# Reshaping a minibinder against a YceI-like protein

The target is a lipid/polyisoprenoid-binding YceI-like domain-containing protein from Vibrionaceae.

Target sequence: MTTHFFRVDYSAGLSGFALFAMSDEKVRGTDVAGLSYRGSYKQSGSTIKANVSMSIPAGTQLVTGTCPEHQSFDFPINFDTERPIQTQLSLPIGQISVAITPLP

Starting binder sequence: MKDKKKLIDLAVKFIEIAVENSPDKEEEQERIVKELHKEAKKLAKKGLPKEKIFAAVAEAMKEAKGGADEETKERIRKKLEELL

Structure prediction before any mutation:
């Protein structure tokens, strides 16, 4: 079974990046801010269509301030195992620009 | 450096669990992620930026694309030691 790894660079007032691992139709990830990511995906050729749940622990420092309690947000996002993707995510805190780079 | 060993051990475990992707390891993975960030924060206070730490983890993850057997985990460890 081949695992796909990705680096996701994001910018929304503060810059950061996340690391994603995908295997057996499951998504796992974390980022430099301490968020965790989980979810599922379907793959067709080099295209991966994922549904990701982002978990934000209480006390996390966000652009909008310290998160007072645990929060979770779900979003669809596409990955490509062979080429970078530049896209936008619509989250409650606004539009987030992301650059997704496959790790060969 | 000796003070990086715990971080490297946690990063190897993080990668192993991500590749194994077993349903019964969800709780352990959450614990490993918390401990990894705790250790990363300690090293950041000593001047090793978290961005550099996680970039090294990204490079080491490439070793595990075919799985995380014991030889692969040793390659991951050596890669992290080289980068950090």

Nothing here has been tested at the bench: the structures and the effects on binding are all computed predictions.

## Design 1: F14N, H37Q

The starting binder is the first parent. Its Phe14, in helix 1, rests on target Thr30. Its His37, in helix 2, hydrogen-bonds to target Thr30 and the Asp31 backbone while touching Val32 and Gly34.

The design is a far poorer predicted binder, with no reliable bound pose, and is dropped. Removing both rings around target Thr30 probably costs packing, though their effects cannot be separated.

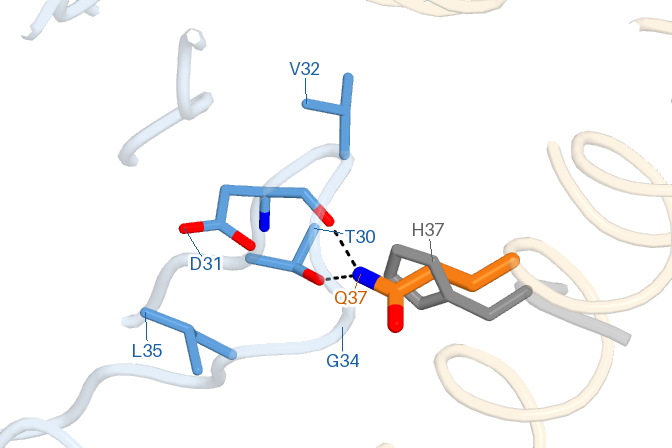
H37Q near target Thr30, Asp31 and Val32, with the old side chain gray, the new one orange and target residues blue. Each close-up shows one of several predicted models, with close polar atoms joined by dashes; the description keeps to bonds found in a majority of the models.

## Design 2: E51W, F54Y, A58M

In binder helix 3, Glu51 lies against target Phe17, Ala58 against target Leu19, and Phe54 against both, plus target Val32.

Enlarging all three is predicted to be deleterious, so the parent stays. No convincing complex forms in the model, perhaps because this hydrophobic patch cannot accommodate the combined bulk.

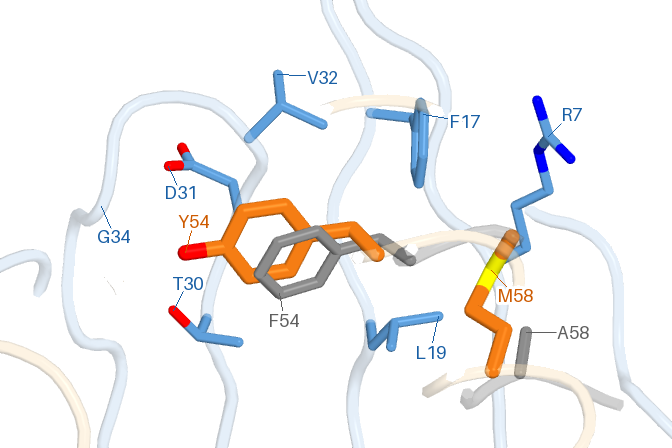
F54Y and A58M beside target Phe17, Leu19 and Val32.

## Design 3: A18L, V19Q, A55Y

These binder residues make only glancing contacts: Ala18 with target Ala21 and Ser23, Val19 with target Thr3, Phe5 and Ser23, and Ala55 with target Arg7 and Phe17.

The result is a poorer predicted binder and is set aside. Its placement is uncertain, but light contact may not mean there is room to grow.

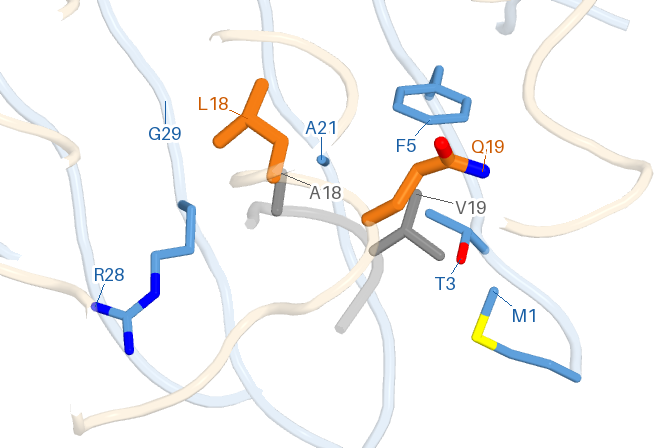
V19Q and A18L near target Thr3, Phe5 and Ala21.

## Design 4: E51F, A55Y, M61F

Three aromatic rings enter helix 3. In the parent, Glu51 contacts target Phe17, Ala55 brushes target Arg7 and Phe17, and Met61 sits against target Phe5 and Leu19.

These replacements are predicted to be damaging and are not kept. There is no dependable pose to inspect; rigid rings may simply fit less readily than the small or flexible originals.

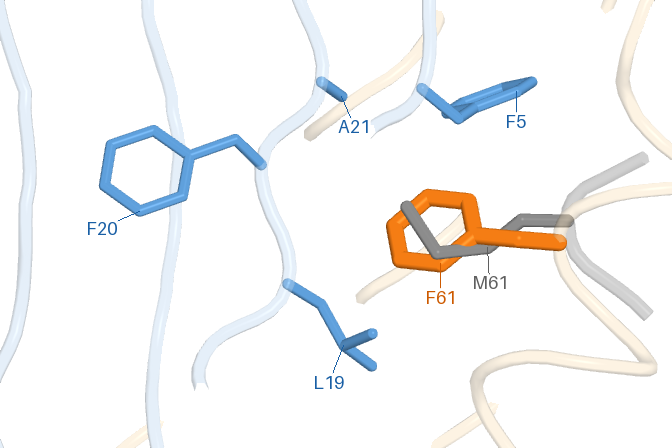
M61F beside target Phe5 and Leu19.

## Design 5: Q29Y, H37K, A56L

Binder Gln29, in helix 2, leans on target Arg28 and hydrogen-bonds to it. Binder His37 bonds to target Thr30 and the Asp31 backbone, while binder Ala56 has no consistent partner.

This design is a poorer predicted binder than the parent, which remains. The model cannot place it reliably. Lysine may fail to reproduce histidine's hydrogen-bond geometry, but the other replacements could also contribute.

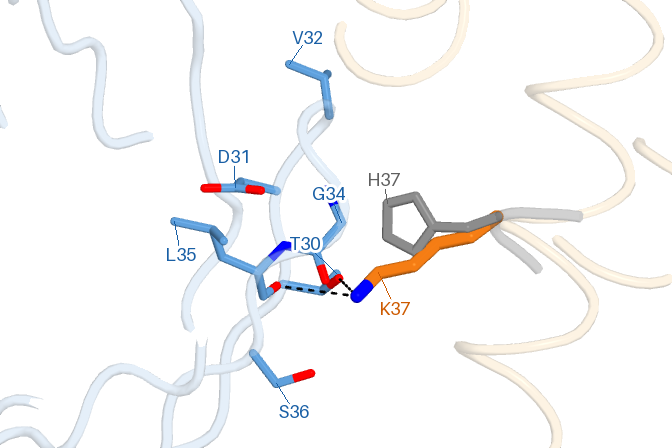
H37K near target Thr30, Asp31 and Gly34.

## Design 6: K62Y, G66W

Binder Lys62, late in helix 3, touches target Leu103 and Pro104. Gly66, in the following binder loop, makes no lasting target contact.

The pair is predicted to be deleterious and is discarded. With no trustworthy pose, the cause is unclear, although the loop may need glycine's flexibility.

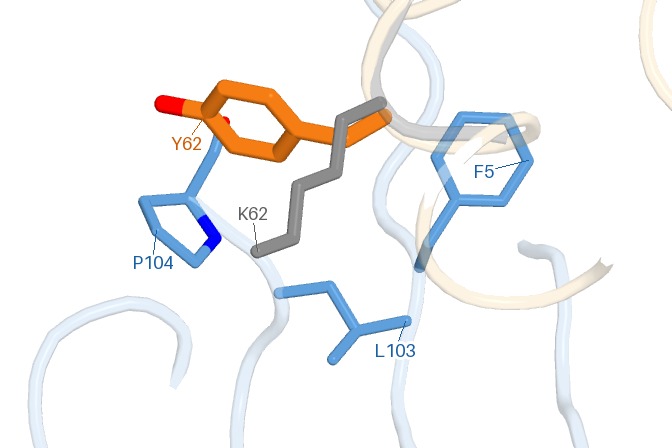
K62Y laid onto the parent's pose, near target Phe5, Leu103 and Pro104.

## Design 7: S22G

Ser22, in the binder loop after helix 1, only grazes target Arg28.

Glycine is predicted to be beneficial, and this design becomes the parent. Gly22 merely skims target Lys26 and Arg28, but the binder's Ile17 backbone gains a hydrogen bond to Arg28, and binder Asn21 now meets target Asp24. The replacement may let the loop adjust so that its neighbors fit better.

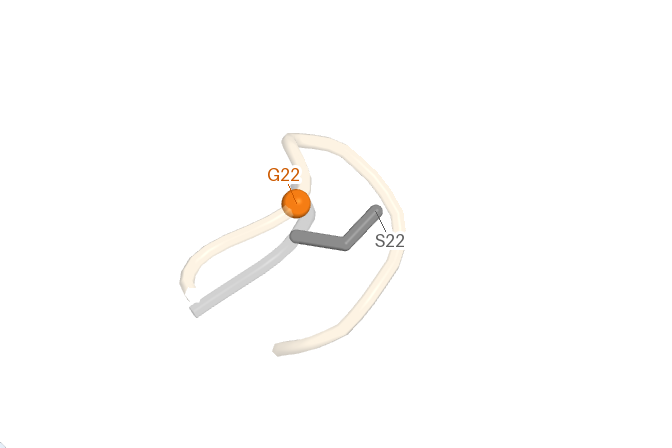
S22G, with no target residue close enough to be drawn.

## Design 8: H37Y

Binder His37 hydrogen-bonds to target Thr30 and the Asp31 backbone, and touches target Val32 and Gly34.

Tyrosine makes a poorer predicted binder, so histidine stays. The larger ring contacts target Val32, Ala33 and Gly34 but makes neither hydrogen bond. Binder Ile17 also loses its bond to target Arg28, and binder Glu30 its salt bridge to target Arg38. Extra packing apparently cannot repay these polar losses.

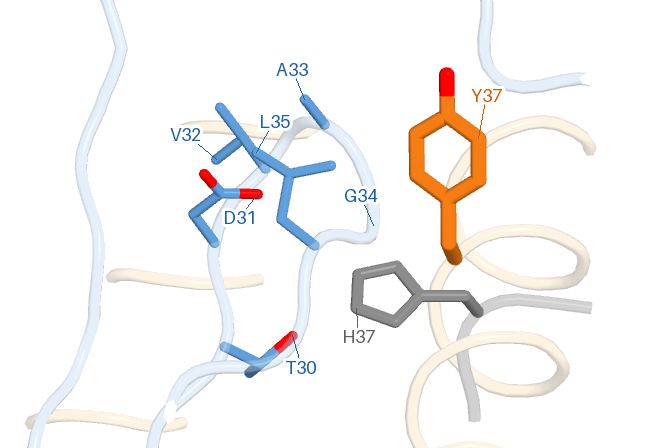
H37Y beside target Thr30, Asp31, Val32, Ala33 and Gly34.

## Design 9: G22Y, E26D, F54I

In the parent, Gly22 skims target Lys26 and Arg28, and Glu26 in helix 2 scarcely reaches that arginine. Binder Phe54 covers target Phe17 and Val32.

Together the replacements are predicted to be advantageous, and all three carry forward. Asp26 forms salt bridges with target Arg28 and Arg38, Ile54 adds contact with target Leu19, and Tyr22 has no regular partner. Binder Glu30 loses its bridge to target Arg38. Pairing one acid with both arginines could explain the gain, but no replacement is tested alone here.

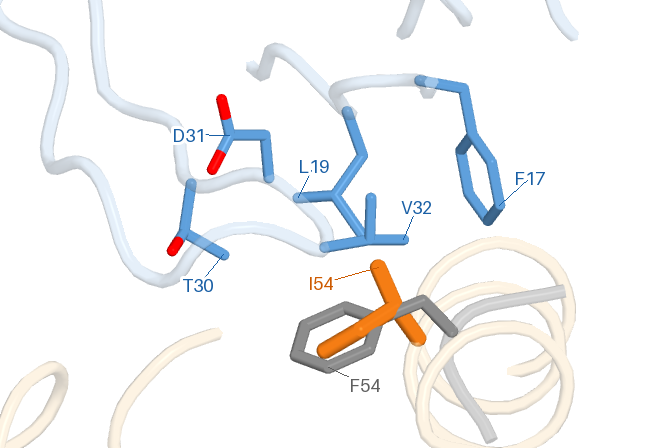
F54I against target Phe17, Leu19 and Val32.

## Design 10: M61H

Binder Met61 nestles against target Phe5 and Leu19.

Histidine is predicted to be severely damaging and is rejected. No well-defined complex remains. A polar, rigid ring probably suits these oily partners much less than methionine's pliable, nonpolar chain.

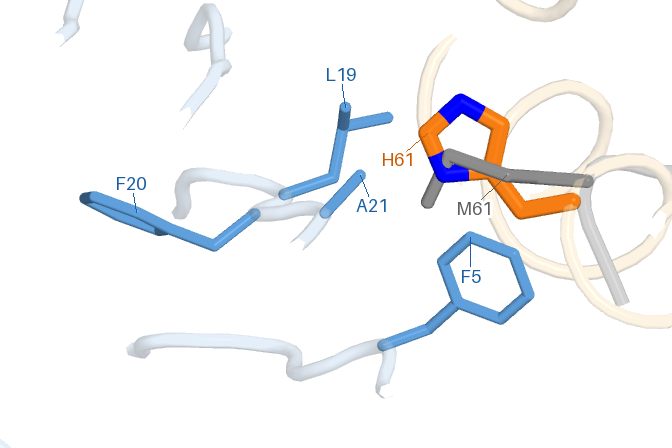
M61H laid onto the parent's pose, beside target Phe5 and Leu19.

## Design 11: V33I

Val33, in binder helix 2, sits on target Thr30. Isoleucine is one carbon larger.

The replacement is predicted to be deleterious, and valine is retained. Ile33 still touches target Thr30 and also reaches Ser36, but binder Gln29 stops packing against target Arg28. The added bulk may disturb that neighbor one helical turn away.

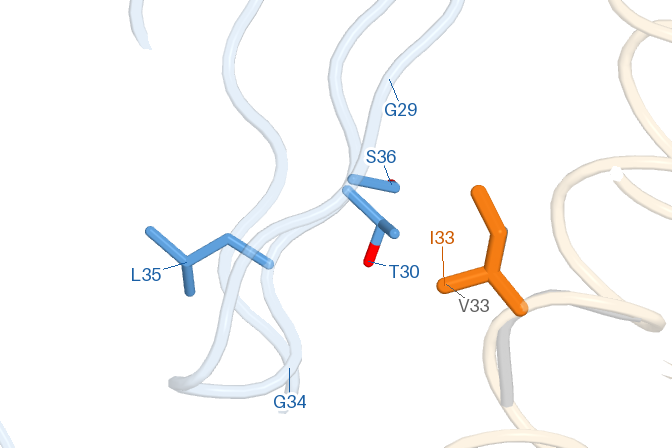
V33I near target Thr30 and Ser36.

## Design 12: Q29K

Binder Gln29 lies along target Arg28 and hydrogen-bonds to it.

With lysine, the design is a much poorer predicted binder and goes no further. Lys29 leaves the arginine and only brushes target Ser36. The whole pose shifts, and binder Val19 loses its backbone hydrogen bond to target Ser23. Repulsion from the positively charged target Arg28 and Arg38 is a likely cause.

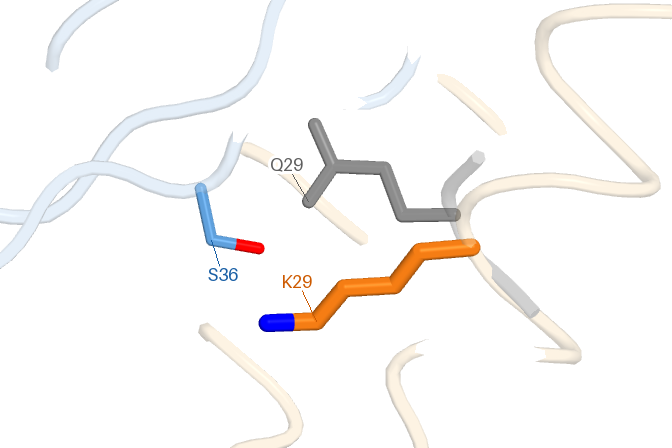
Q29K near target Ser36, with the parent laid onto the new pose.

## Design 13: F14R

The ring of binder Phe14 lies over target Gly29 and Thr30.

Arginine is predicted to be strongly deleterious, leaving the parent in place. The model finds no reliable pose. Glycine leaves the target's strand backbone open to a flat, nonpolar ring, and a charged side chain is probably costly to bury there.

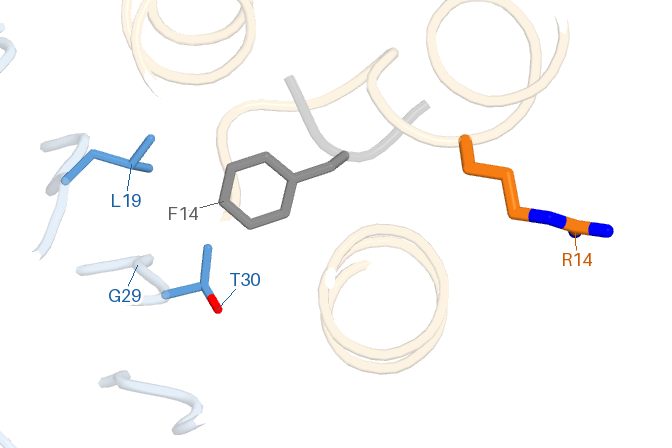
F14R laid onto the parent's pose, near target Leu19, Gly29 and Thr30.

## Design 14: H37Y, E51Q, A55F

Binder His37 bonds to target Thr30 and the Asp31 backbone. Binder Glu51 rests on target Phe17, which binder Ala55 just reaches.

This combination is a far poorer predicted binder, lacks a settled pose and is dropped. H37Y removes hydrogen bonds in design 8 and may do so again; the larger penalty could reflect the other replacements or the different parent.

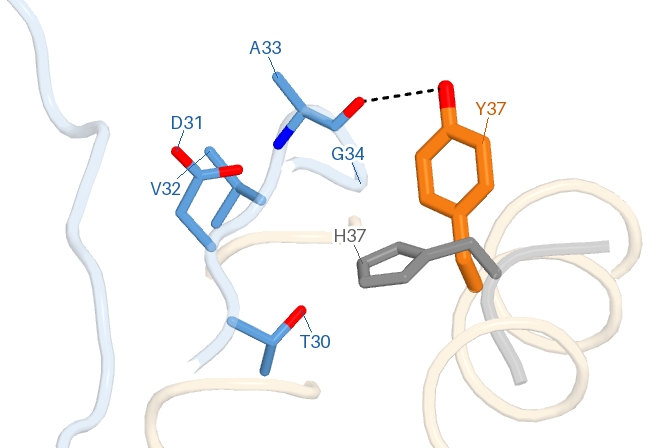
H37Y near target Thr30, Asp31 and Gly34.

## Design 15: K65M

Lys65, in the binder loop after helix 3, leans against target Phe5.

Methionine is predicted to be highly damaging, so lysine stays. No dependable pose emerges, and packing alone does not explain why, since methionine could also lie against a ring. In the starting design, Lys65 hydrogen-bonds to the target's Leu103 backbone, hinting that its charged tip matters.

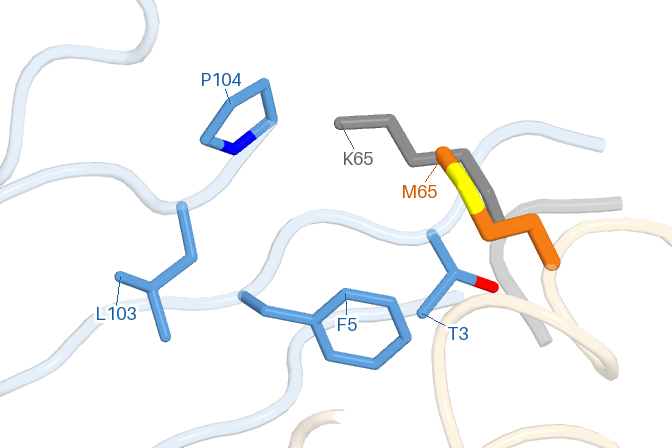
K65M beside target Phe5, Leu103 and Pro104.

## Design 16: I54F

Binder Ile54 touches target Phe17, Leu19 and Val32. This replacement restores the starting residue.

The design is a better predicted binder and takes over as parent. Phe54 keeps target Phe17 and Val32 but gives up Leu19, while binder Gln29 gains hydrogen bonds to target Ser36 and the Gly29 backbone. The ring may seat the whole binder better, suggesting that design 9 improves despite F54I.

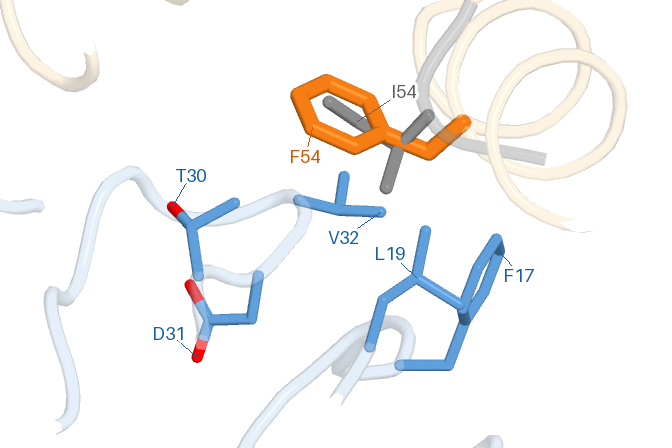
I54F near target Phe17, Leu19 and Val32.

## Design 17: A55W

Binder Ala55, in helix 3, lightly touches target Arg7 and Phe17.

Tryptophan yields a much poorer predicted binder and is not adopted. It still only grazes those residues, and binder Ile17 loses contact with target Arg28. The large ring seems to gain nothing, though the contacts do not account for so steep a drop.

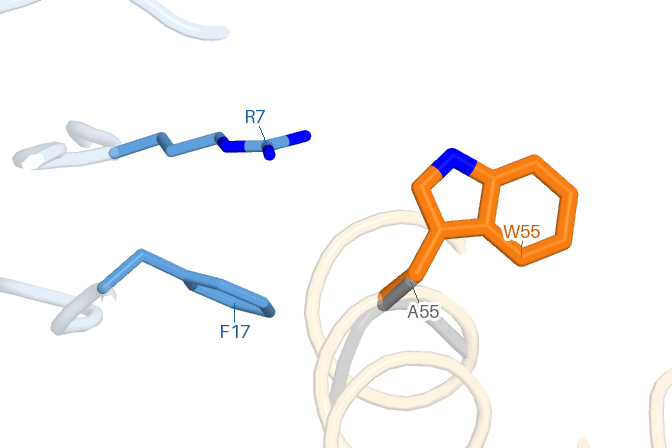
A55W beside target Arg7 and Phe17.

## Design 18: D26E, Q29F

Binder Asp26 forms salt bridges with target Arg28 and Arg38. Binder Gln29 hydrogen-bonds to target Arg28 and Ser36, and to the backbones of Gly29 and Tyr37.

The pair is predicted to be beneficial, and both replacements join the parent. Glu26 preserves the salt bridges, while Phe29 trades hydrogen bonds for packing against target Arg28, Gly29 and Arg38. Binder Glu30 also gains packing with target Arg38, and binder Phe54 with target Thr30. Aromatic faces interact favorably with arginine, which may help here, although glutamate's longer reach could contribute too.

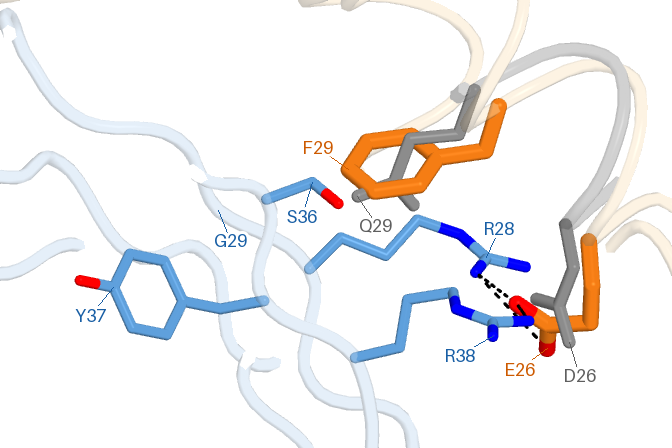
Q29F and D26E near target Arg28, Gly29 and Arg38.

## Design 19: A58F

The methyl group of binder Ala58, in helix 3, meets target Leu19.

Phenylalanine is predicted to be very damaging, and alanine remains. Phe58 keeps target Leu19 and adds Phe6 and Arg7, and binder Asn21 gains hydrogen bonds. However, binder Phe54 loses target Thr30, and binder Lys65 loses packing with target Pro104. The ring may wedge helix 3 out of position despite the new contacts.

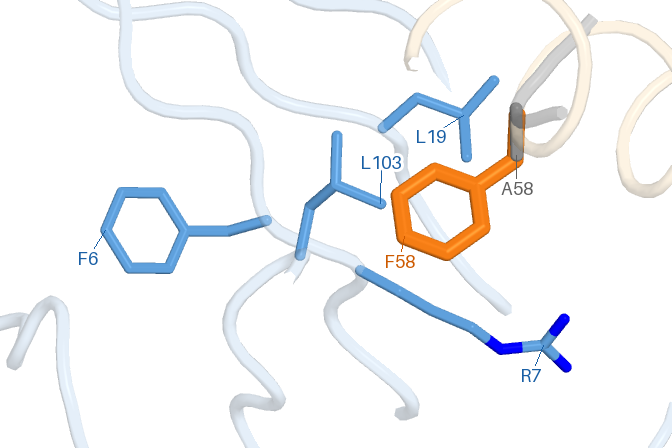
A58F beside target Phe6, Arg7 and Leu19.

## The final design

Design 18 is the best overall and a far better predicted binder than the start. Because positions 26 and 54 return to their original residues, it differs only by S22Y and Q29F.

Final binder sequence: MKDKKKLIDLAVKFIEIAVENYPDKEEEFERIVKELHKEAKKLAKKGLPKEKIFAAVAEAMKEAKGGADEETKERIRKKLEELL

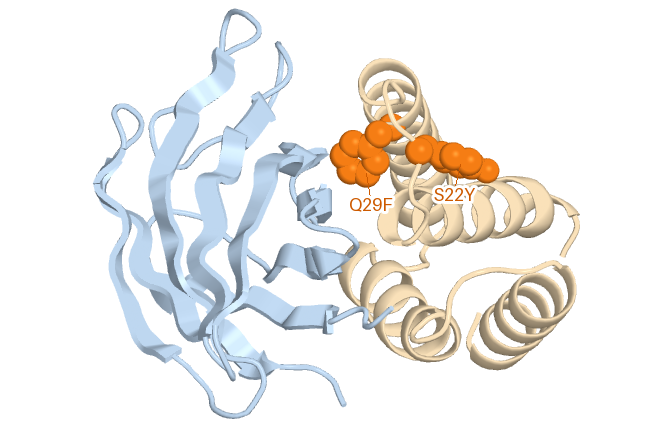
The final complex, with the target pale blue, the binder pale orange and side chains that differ from the start as orange spheres.

## What this target wants from a binder

Around target Arg28 and Arg38, the predictions favor acids at binder positions 26 and 30, with phenylalanine at 29 in the best combination. Positive charge at 29 is strongly disfavored. Around target Thr30, they favor the binder's aromatic Phe14, compact Val33 and hydrogen-bonding His37.

Against the hydrophobic patch of target Phe5, Phe17, Leu19 and Val32, the preferred binder has aromatic Phe54, small Ala58 and flexible, nonpolar Met61, with charged Lys65 at the edge. Binder position 22 appears permissive, as both glycine and tyrosine occur in improved designs.

The predictions argue against burying polar groups at binder positions 14 and 61, and against adding bulk at 33, 55 or 58. A larger side chain can touch more of the target and still make a poorer predicted binder.